# Fitting a minibinder to a MarR family regulator

The surface covered by the binder was mostly helical, with aromatic and aliphatic side chains interspersed with polar groups and stretches of loop. It belonged to a MarR family DNA-binding transcriptional regulator from Propionispira, and the sequence used may be one domain of that protein. Every structure and outcome here came from computer prediction, and none was measured in a laboratory.

Target sequence: MEYVDRKELSARFIDSFHAFNSNFFQKINYPIAANHWISLCILDSYGPLTATALGNHLSISKQQVLQIINKLCKDGYISRQTALSDRRYKNITLTEKGHKIIMNEIRLLTLVFENKIDILTDLELTKFDEAIKTFVPLFEKIYIINKEPT

Starting binder, 82 residues: SVEGARRAFLQFFFAFNIIFKENEDSDDDDLISQLLRLLNIFLKKLKHKFGDDKDEETKRKVRLYAFFMFFFYFAFVEFRRR

Backbone model:
């Protein structure tokens, strides 16, 4: 068993993570603009929001938020509901179609991974699986070391 | 839930890759700024949705996924500097 250089290990981990992302996930077809996707994810997490609140979460201009809302409404991903006062406040909510596209992302990423591992031989798959089984518990141990007295 | 935390992380991954594709031609400062914005949005989302969960498995996964989001961002920034 040889000693491990901590700085080289850190660099190797970071390079592996970036290589995985650059080569694995960039092949996914993205039919939606980034700020549109992020808006749907914010609404998924926070529930109904005004246009102002959504813009604050996104850190973009009011004009950009309104353009995003108009497009997402037109495409059926969100709906606009006028508040009882009906003046300046409208709640933006996800539709069923909006919820569905959010849920589909997990399926897409899983399919991409499955297609990529088809390149590996059975021996290589076994080695890969063993590496994952070793990596995950060790990584969780490192992360949990952030102690606070309970 | 653990599944909820995993979903939030995968949503982050998906958004990260969209931003990268949309900004292939941008200079690094603009791309890095957009990815930092994304990181902040999703860390707040993760904390909001799962920050008060009493389930130890969920709390551990939230910490793990937050750590992955940080690492993913910093690994990208460090790689671009090379």
């Amino acid at each position: 068993m040889e000693y491990v250089d901590r700085k080289e290990l850190s660099a190797r981990f970071i390079d592996s993570f970036h290589a995985f992302n650059s080569n694995f996930f960039q092949k996914i077809n993205y039919p939606i603009a980034a700020n549109h996707w992020i808006s749907l994810c914010i609404l998924d997490s926070y529930g109904p929001l005004t246009a102002t609140a959504l813009g604050n979460h996104l850190s973009i201009s009011k004009q950009q938020v309104l353009q995003i809302i108009n497009k997402l409404c037109k495409d059926g991903y969100i709906s606009r509901q006028t508040a009882l006062s009906d003046r300046r406040y409208k709640n933006i909510t996800l539709t069923e179609k909006g919820h569905k596209i959010i849920m589909n992302e997990i399926r897409l990423l899983t399919l991409v991974f499955e297609n990529k591992i088809d390149i590996l031989t059975d021996l290589e798959l076994t080695k890969f699986d063993e590496a994952i089984k070793t990596f995950v518990p060790l990584f969780e141990k490192i992360y949990i070391i952030n102690k606070e007295p309970t | 839930s653990v599944e909820g935390a995993r979903r939030a992380f995968l949503q982050f991954f998906f958004a990260f890759n969209i931003i990268f594709k949309e900004n292939e031609d941008s200079d690094d400062d603009d791309l890095i700024s957009q990815l930092l914005r994304l990181l902040n949005i999703f860390l707040k989302k993760l904390k909001h949705k799962f920050g008060d969960d009493k389930d130890e498995e969920t709390k551990r996964k939230v910490r793990l996924y937050a750590f992955f989001m940080f690492f993913f961002y910093f690994a990208f920034v460090e790689f671009r500097r090379r």

The binder had three helices. Helix 1 lay against target F25, Y30 and W37, helix 2 against target I38, C41 and L58, and helix 3 against target F17, H18, F139 and Y143. Each step edited the running best, initially the starting design, and was compared with it.

## 1. N17Y and R82K

Binder N17, in helix 1, hydrogen-bonded to target N21 and rested against Y30, while R82, at the binder's C terminus, formed a salt bridge with target D15. With N17Y and R82K, computed binding went down, and the starting design remained the running best.

The tyrosine lay against target F25 and Y30 and bonded to the F25 backbone, but no longer to N21. The lysine kept its charge yet found no lasting partner. Either lost polar link could have been responsible.

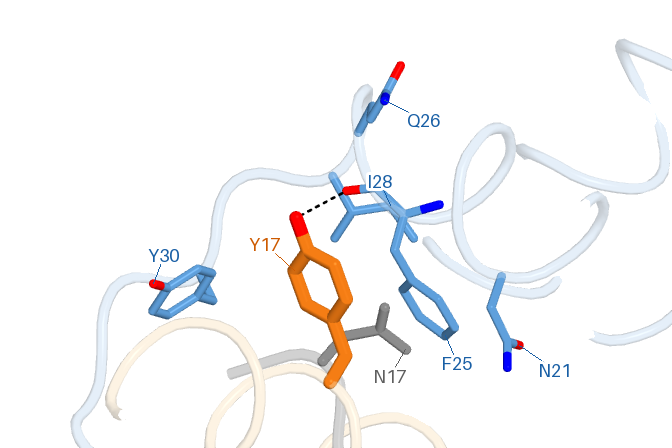
N17Y near target N21, F25 and Y30, with the old side chain in gray, the new one in orange and target residues in blue. The close-ups each come from a single predicted structure, whose polar contacts are dashed; the text counts only contacts that most of the models share.

## 2. F68L and F79W

In helix 3, F68L replaced a ring touching target F17 and F139, and F79W replaced one touching target H18. The modelled interface improved, and this design became the running best.

The leucine retained only F139, whereas the tryptophan spanned H18 and I14. The broader indole ring may have covered this patch better, although the edits were not tested separately.

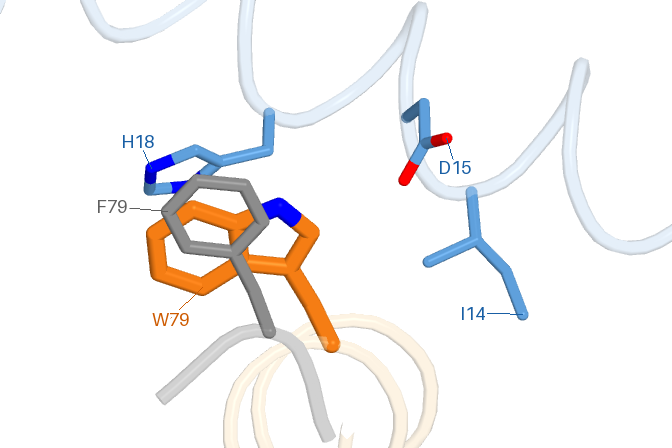
F79W beside target I14, D15 and H18.

## 3. E22A and F72W

E22A shortened a helix 1 glutamate that touched target A34 and hydrogen-bonded to its backbone. F72W enlarged a helix 3 ring resting on target F17. The pair ranked lower and was dropped.

The tryptophan reached target F20 as well as F17, but the alanine lost hold of A34. The missing hydrogen bond may have outweighed the added packing, or the larger ring may have fitted poorly.

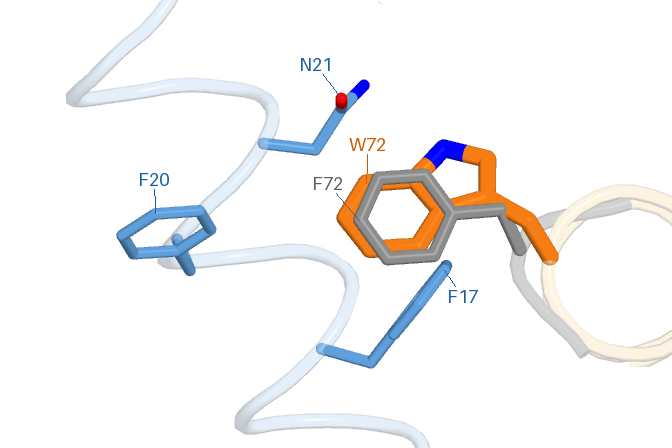
F72W with target F17, F20 and N21.

## 4. F70R

Binder F70, in helix 3, had no consistent contact with the target. F70R was predicted to be helpful and joined the running best.

The arginine had no regular partner either, though binder N17 gained contact with target F25. The contacts offered little explanation. Possibly a charged side chain suited this unengaged position better than a hydrophobic ring.

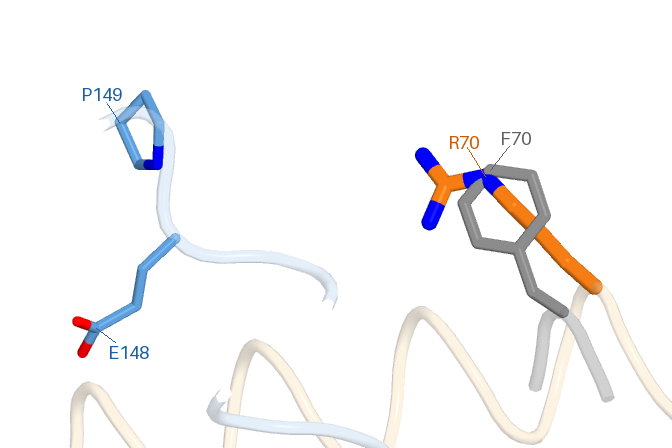
F70R with target E148 and P149.

## 5. K49R

Binder K49, in helix 2, only grazed target D44 and S45. After K49R, computed binding was about the same, so the lysine stayed.

Arginine brushed the same residues just as lightly. The choice of positive group seemed to matter little at this edge.

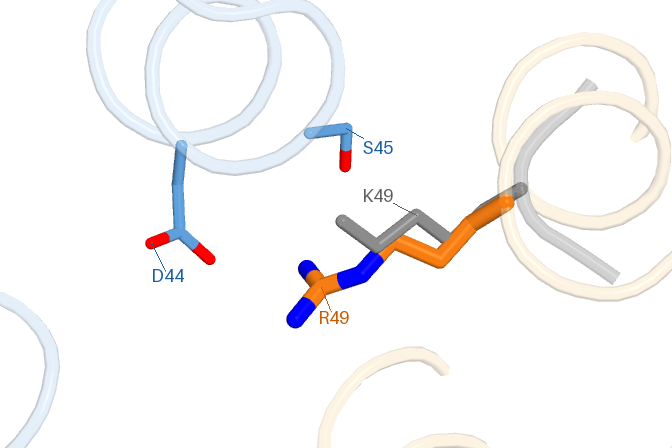
K49R near target D44 and S45.

## 6. F20Y

F20Y added a hydroxyl to a helix 1 ring that leaned on target Q26. It was predicted to be harmless but brought no gain, and was not kept.

The tyrosine still lay against Q26, with no new hydrogen bond, suggesting that the hydroxyl had little to do. Elsewhere, the salt bridge from binder K61 to target E140 disappeared without an evident penalty.

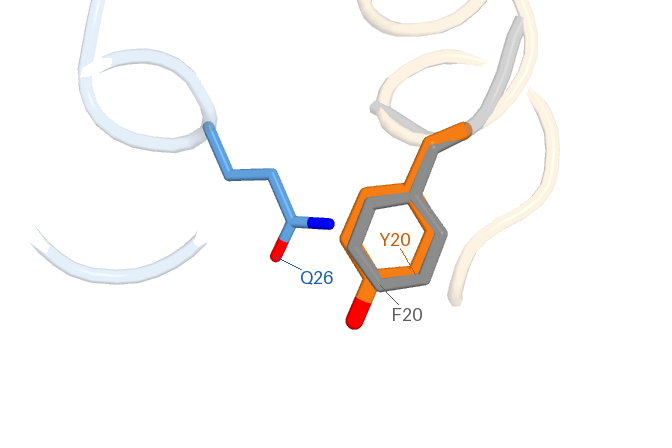
F20Y next to target Q26.

## 7. F16S

Binder F16, in helix 1, made only glancing contact with target N21. The modelled interface deteriorated with F16S, and the phenylalanine was retained.

Serine fell out of contact, and packing was also lost between binder Q11 and target W37 and between binder K45 and target C41. The ring may have supported the binder's own shape, which a small side chain with weaker helix preference would do less well.

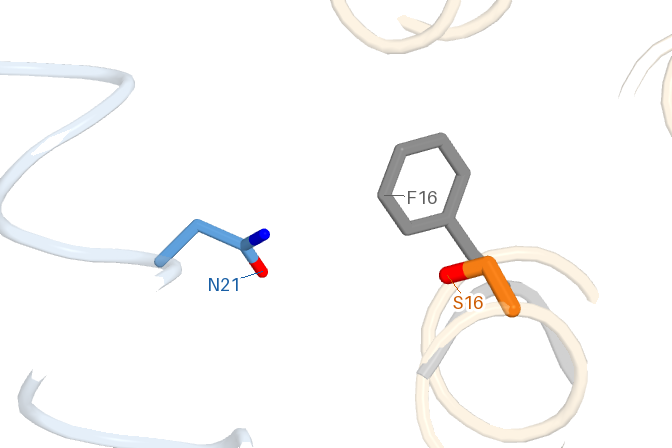
F16S near target N21.

## 8. Q11H, F14M and R82Y

Q11H changed a helix 1 glutamine that lay against target W37 and C41, with a hydrogen bond to D44 and a backbone-mediated one to W37. F14M replaced a nearby ring nestled among target Y30, W37, L108 and L109, and R82Y removed the partner of target D15. Computed binding went down sharply, and all three edits were discarded.

Histidine touched C41 and D44 without hydrogen bonding, methionine met Y30, E105 and L109, and tyrosine made no stable contact. Neither helix 1 position now engaged W37, and binder N17 lost its bond to target N21. These losses probably added up, but their shares could not be separated.

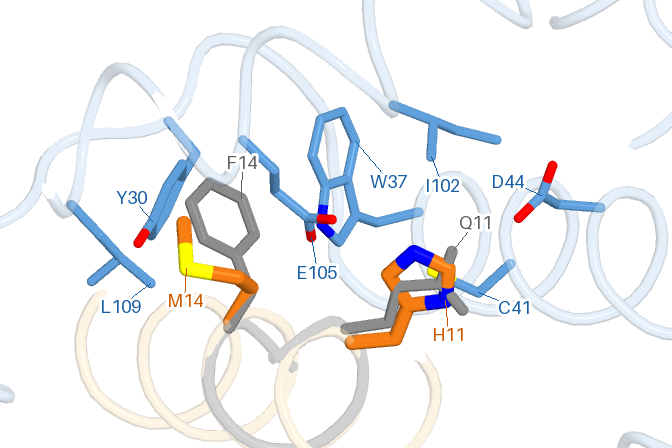
Q11H and F14M among target Y30, W37, C41, D44, E105 and L109.

## 9. R37I and F67Y

Binder R37, in helix 2, hydrogen-bonded to target N35 and the L58 backbone and touched S59. Binder F67, in helix 3, sat against target F139 and Y143. R37I with F67Y was predicted to be harmful, leaving the running best unchanged.

Isoleucine, which has no side-chain hydrogen-bond donor, merely skimmed L58 and S59. The tyrosine traded its aromatic neighbours for target K147. A polar site had received a hydrophobe and an aromatic site a hydroxyl, and either mismatch could explain the result.

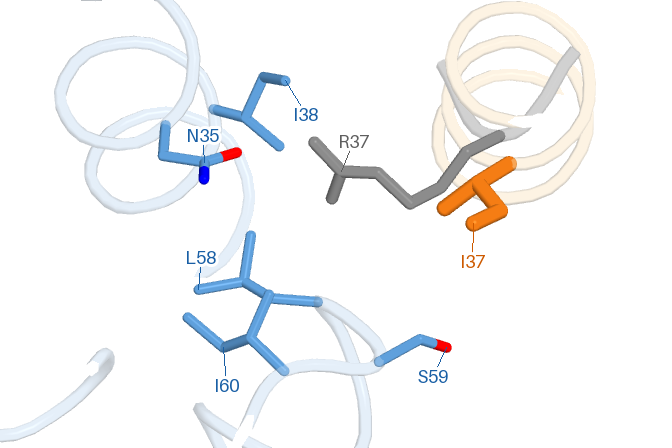
R37I with target N35, L58 and S59.

## 10. N17T

By now binder N17 touched target F25 and Y30 while hydrogen-bonding to N21. The design carrying N17T ranked lower and was set aside.

Threonine contacted F25, I28 and Y30 and had a backbone-mediated bond with Y30, but lost the N21 bond. The link from binder K21 to the target I28 backbone also vanished. The new contacts apparently could not replace those that the asparagine supported.

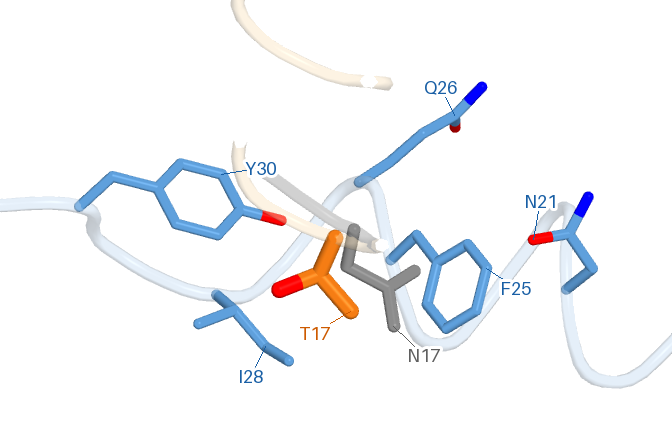
N17T among target N21, F25, I28 and Y30.

## 11. R60A and F71W

In helix 3, R60A trimmed an arginine lying against target I144, and F71W enlarged a ring touching target F13 and F17. Computed binding went down, and neither edit was carried forward.

Alanine no longer reached the target, while tryptophan kept the same partners as phenylalanine. The cost may have come from uncovering I144 or from bulk that found no new partner.

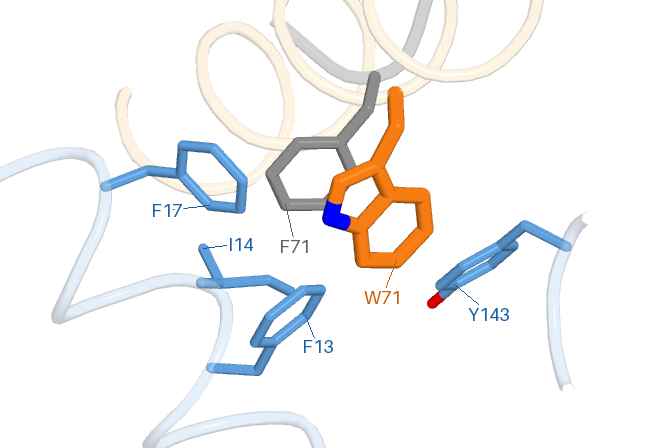
F71W beside target F13 and F17.

## 12. N17S

N17S put a smaller polar residue in place of the asparagine that bonded to target N21 and touched F25 and Y30. The modelled interface deteriorated, so N17 stayed.

Serine preserved the contacts with F25 and Y30 but not the N21 bond, and binder K21 again lost the target I28 backbone. Tyrosine, threonine and serine had all given up the N21 bond, which suggested that the reach and geometry of the asparagine amide mattered.

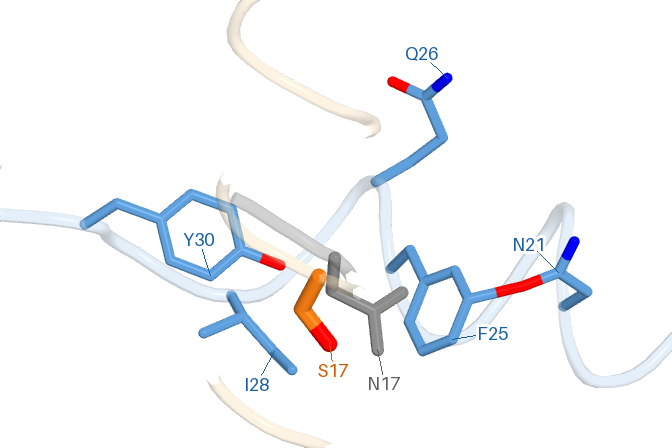
N17S among target N21, F25 and Y30.

## 13. I19A, K21A and F72H

In helix 1, I19A shortened a side chain touching target A34, and K21A removed the lysine bonded to the target I28 backbone. In helix 3, F72H made the ring against target F17 more polar. This combination ranked far lower and was abandoned.

A19 scarcely reached A34, A21 was disengaged, and H72 only brushed target F17 and N21. The binder shifted on the target, losing the bonds from its N17 to target N21 and from its R37 to target N35. Weakening several supports together probably allowed the movement.

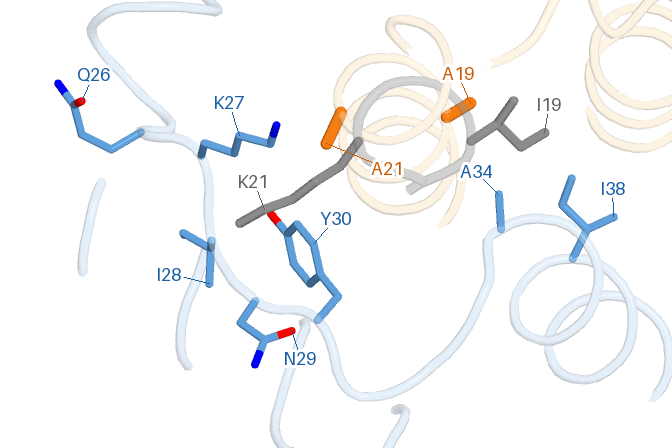
K21A and I19A with target I28, Y30 and A34.

## 14. E22I, K44A and F67Y

E22I replaced the glutamate bonded to the target A34 backbone, K44A shortened a helix 2 lysine that grazed target Y46 and H57, and F67Y altered the ring against target F139 and Y143. Together they were predicted to be very harmful, and none was kept.

I22 and A44 made only faint contact, with A34 and Y46 respectively, and Y67 held Y143 but lost F139. The lost A34 bond echoed step 3, and the lost F139 contact echoed step 9. Both were plausible causes, though neither was isolated.

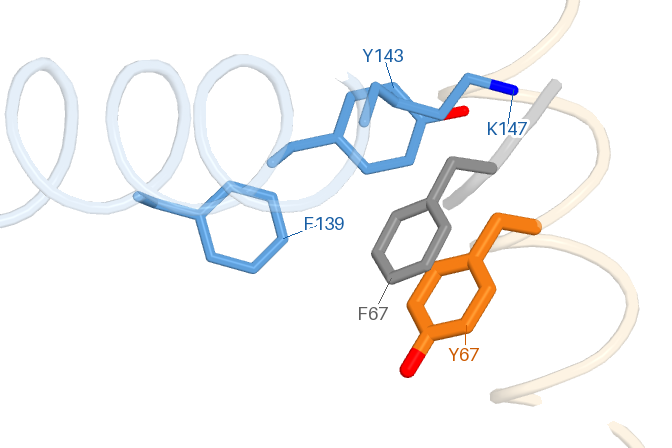
F67Y with target F139, Y143 and K147.

## 15. F20L, K45M and A66K

F20L changed the ring against target Q26. K45M replaced a helix 2 lysine that touched target C41, S45 and Y46 and hydrogen-bonded to S45. A66K altered a helix 3 position with no regular target partner. Computed binding went up, and all three edits entered the running best.

Leucine kept Q26, and the new lysine stayed unengaged. Methionine lay against C41, I42 and S45, giving up Y46 and the hydrogen bond. An uncharged, flexible chain may have suited this partly hydrophobic patch, but the gain could not be assigned to one edit.

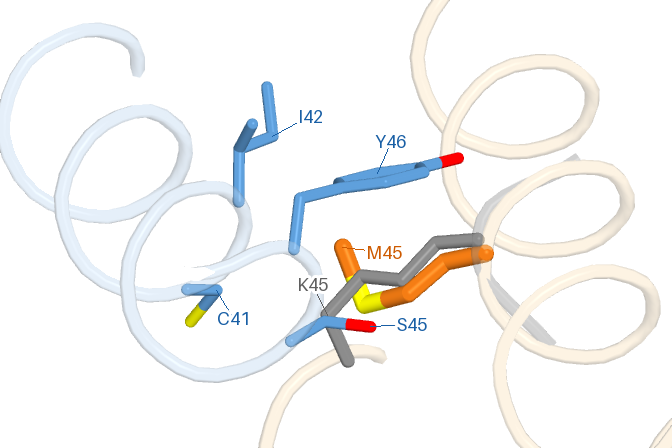
K45M against target C41, I42, S45 and Y46.

## 16. K49R and R80V

K49R again changed the lysine at the fringe of target D44 and S45, this time alongside R80V, at a helix 3 position lacking persistent target contact. The design ranked about level with the running best and did not replace it.

R49 remained marginal and V80 found no partner, consistent with both positions contributing little to the interface.

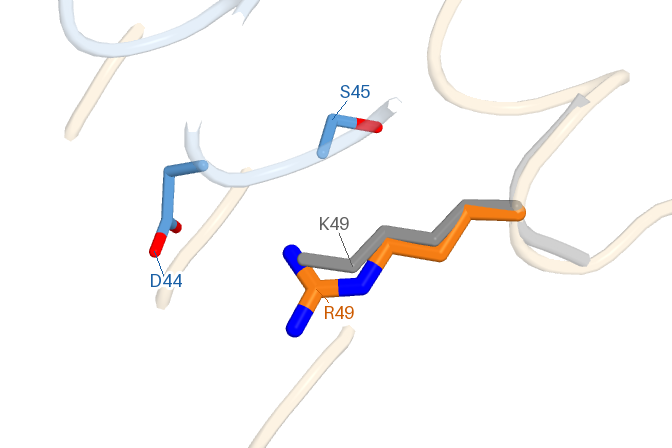
K49R beside target D44 and S45.

## 17. F72L

Binder F72 rested on target F17. With F72L the modelled interface was essentially as good as before, and the phenylalanine stayed.

Leucine maintained the F17 contact, although binder A75 lost its own contact with that ring and binder R63 lost target Y143. Position 72 seemed to need hydrophobic packing more than an aromatic ring.

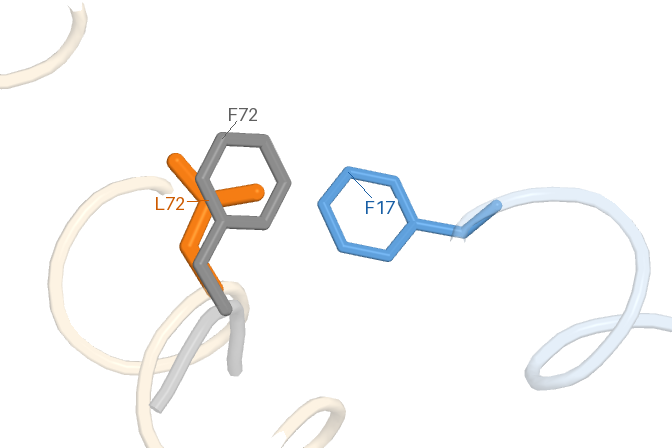
F72L against target F17.

## What this target wants from a binder

The overall best was the design from step 15, carrying F20L, K45M, A66K, F68L, F70R and F79W. It ranked far higher than the start, and its interface was predicted with confidence.

Final sequence: SVEGARRAFLQFFFAFNIILKENEDSDDDDLISQLLRLLNIFLKMLKHKFGDDKDEETKRKVRLYKFLMRFFYFAFVEWRRR

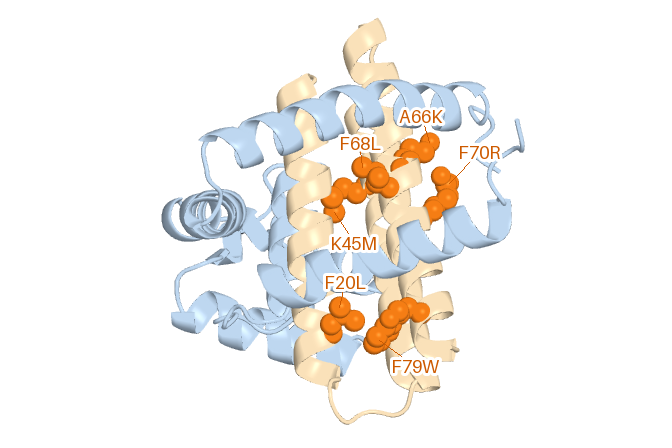
The whole final complex, with the target in pale blue, the binder in pale orange and the side chains that differ from the start as orange spheres.

Along binder helix 1, the predictions favored hydrophobic packing held in register by polar side chains. F14 and I18 covered target Y30 and W37, while Q11 bonded to target D44, N17 to target N21, and K21 and E22 to the target backbone at I28 and A34. The case for asparagine at 17 was clearest, resting on single edits. F16 was also worth keeping despite its modest contact.

In helix 2, the predictions favored R37 for hydrogen bonding to target N35 and the L58 backbone, with hydrophobic L38, I41, F42 and M45 over target I38, C41 and I42. In helix 3, they favored F67 and L68 against target F139, F71 against target F13 and F17, phenylalanine or leucine at 72, and W79 over target I14 and H18, followed by R82 paired with target D15. Most of these preferences came from combined edits or unchanged contacts, and were therefore less certain.

Away from the main contacts, arginine was preferred to phenylalanine at binder position 70, while positions 20, 49 and 80 tolerated the changes tried. The predictions argued against trading the hydrogen bonds at 11, 17, 21, 22 and 37 for packing alone, against shrinking F16 to serine and, more tentatively, against a hydroxyl at 67 or tryptophan at 71 or 72.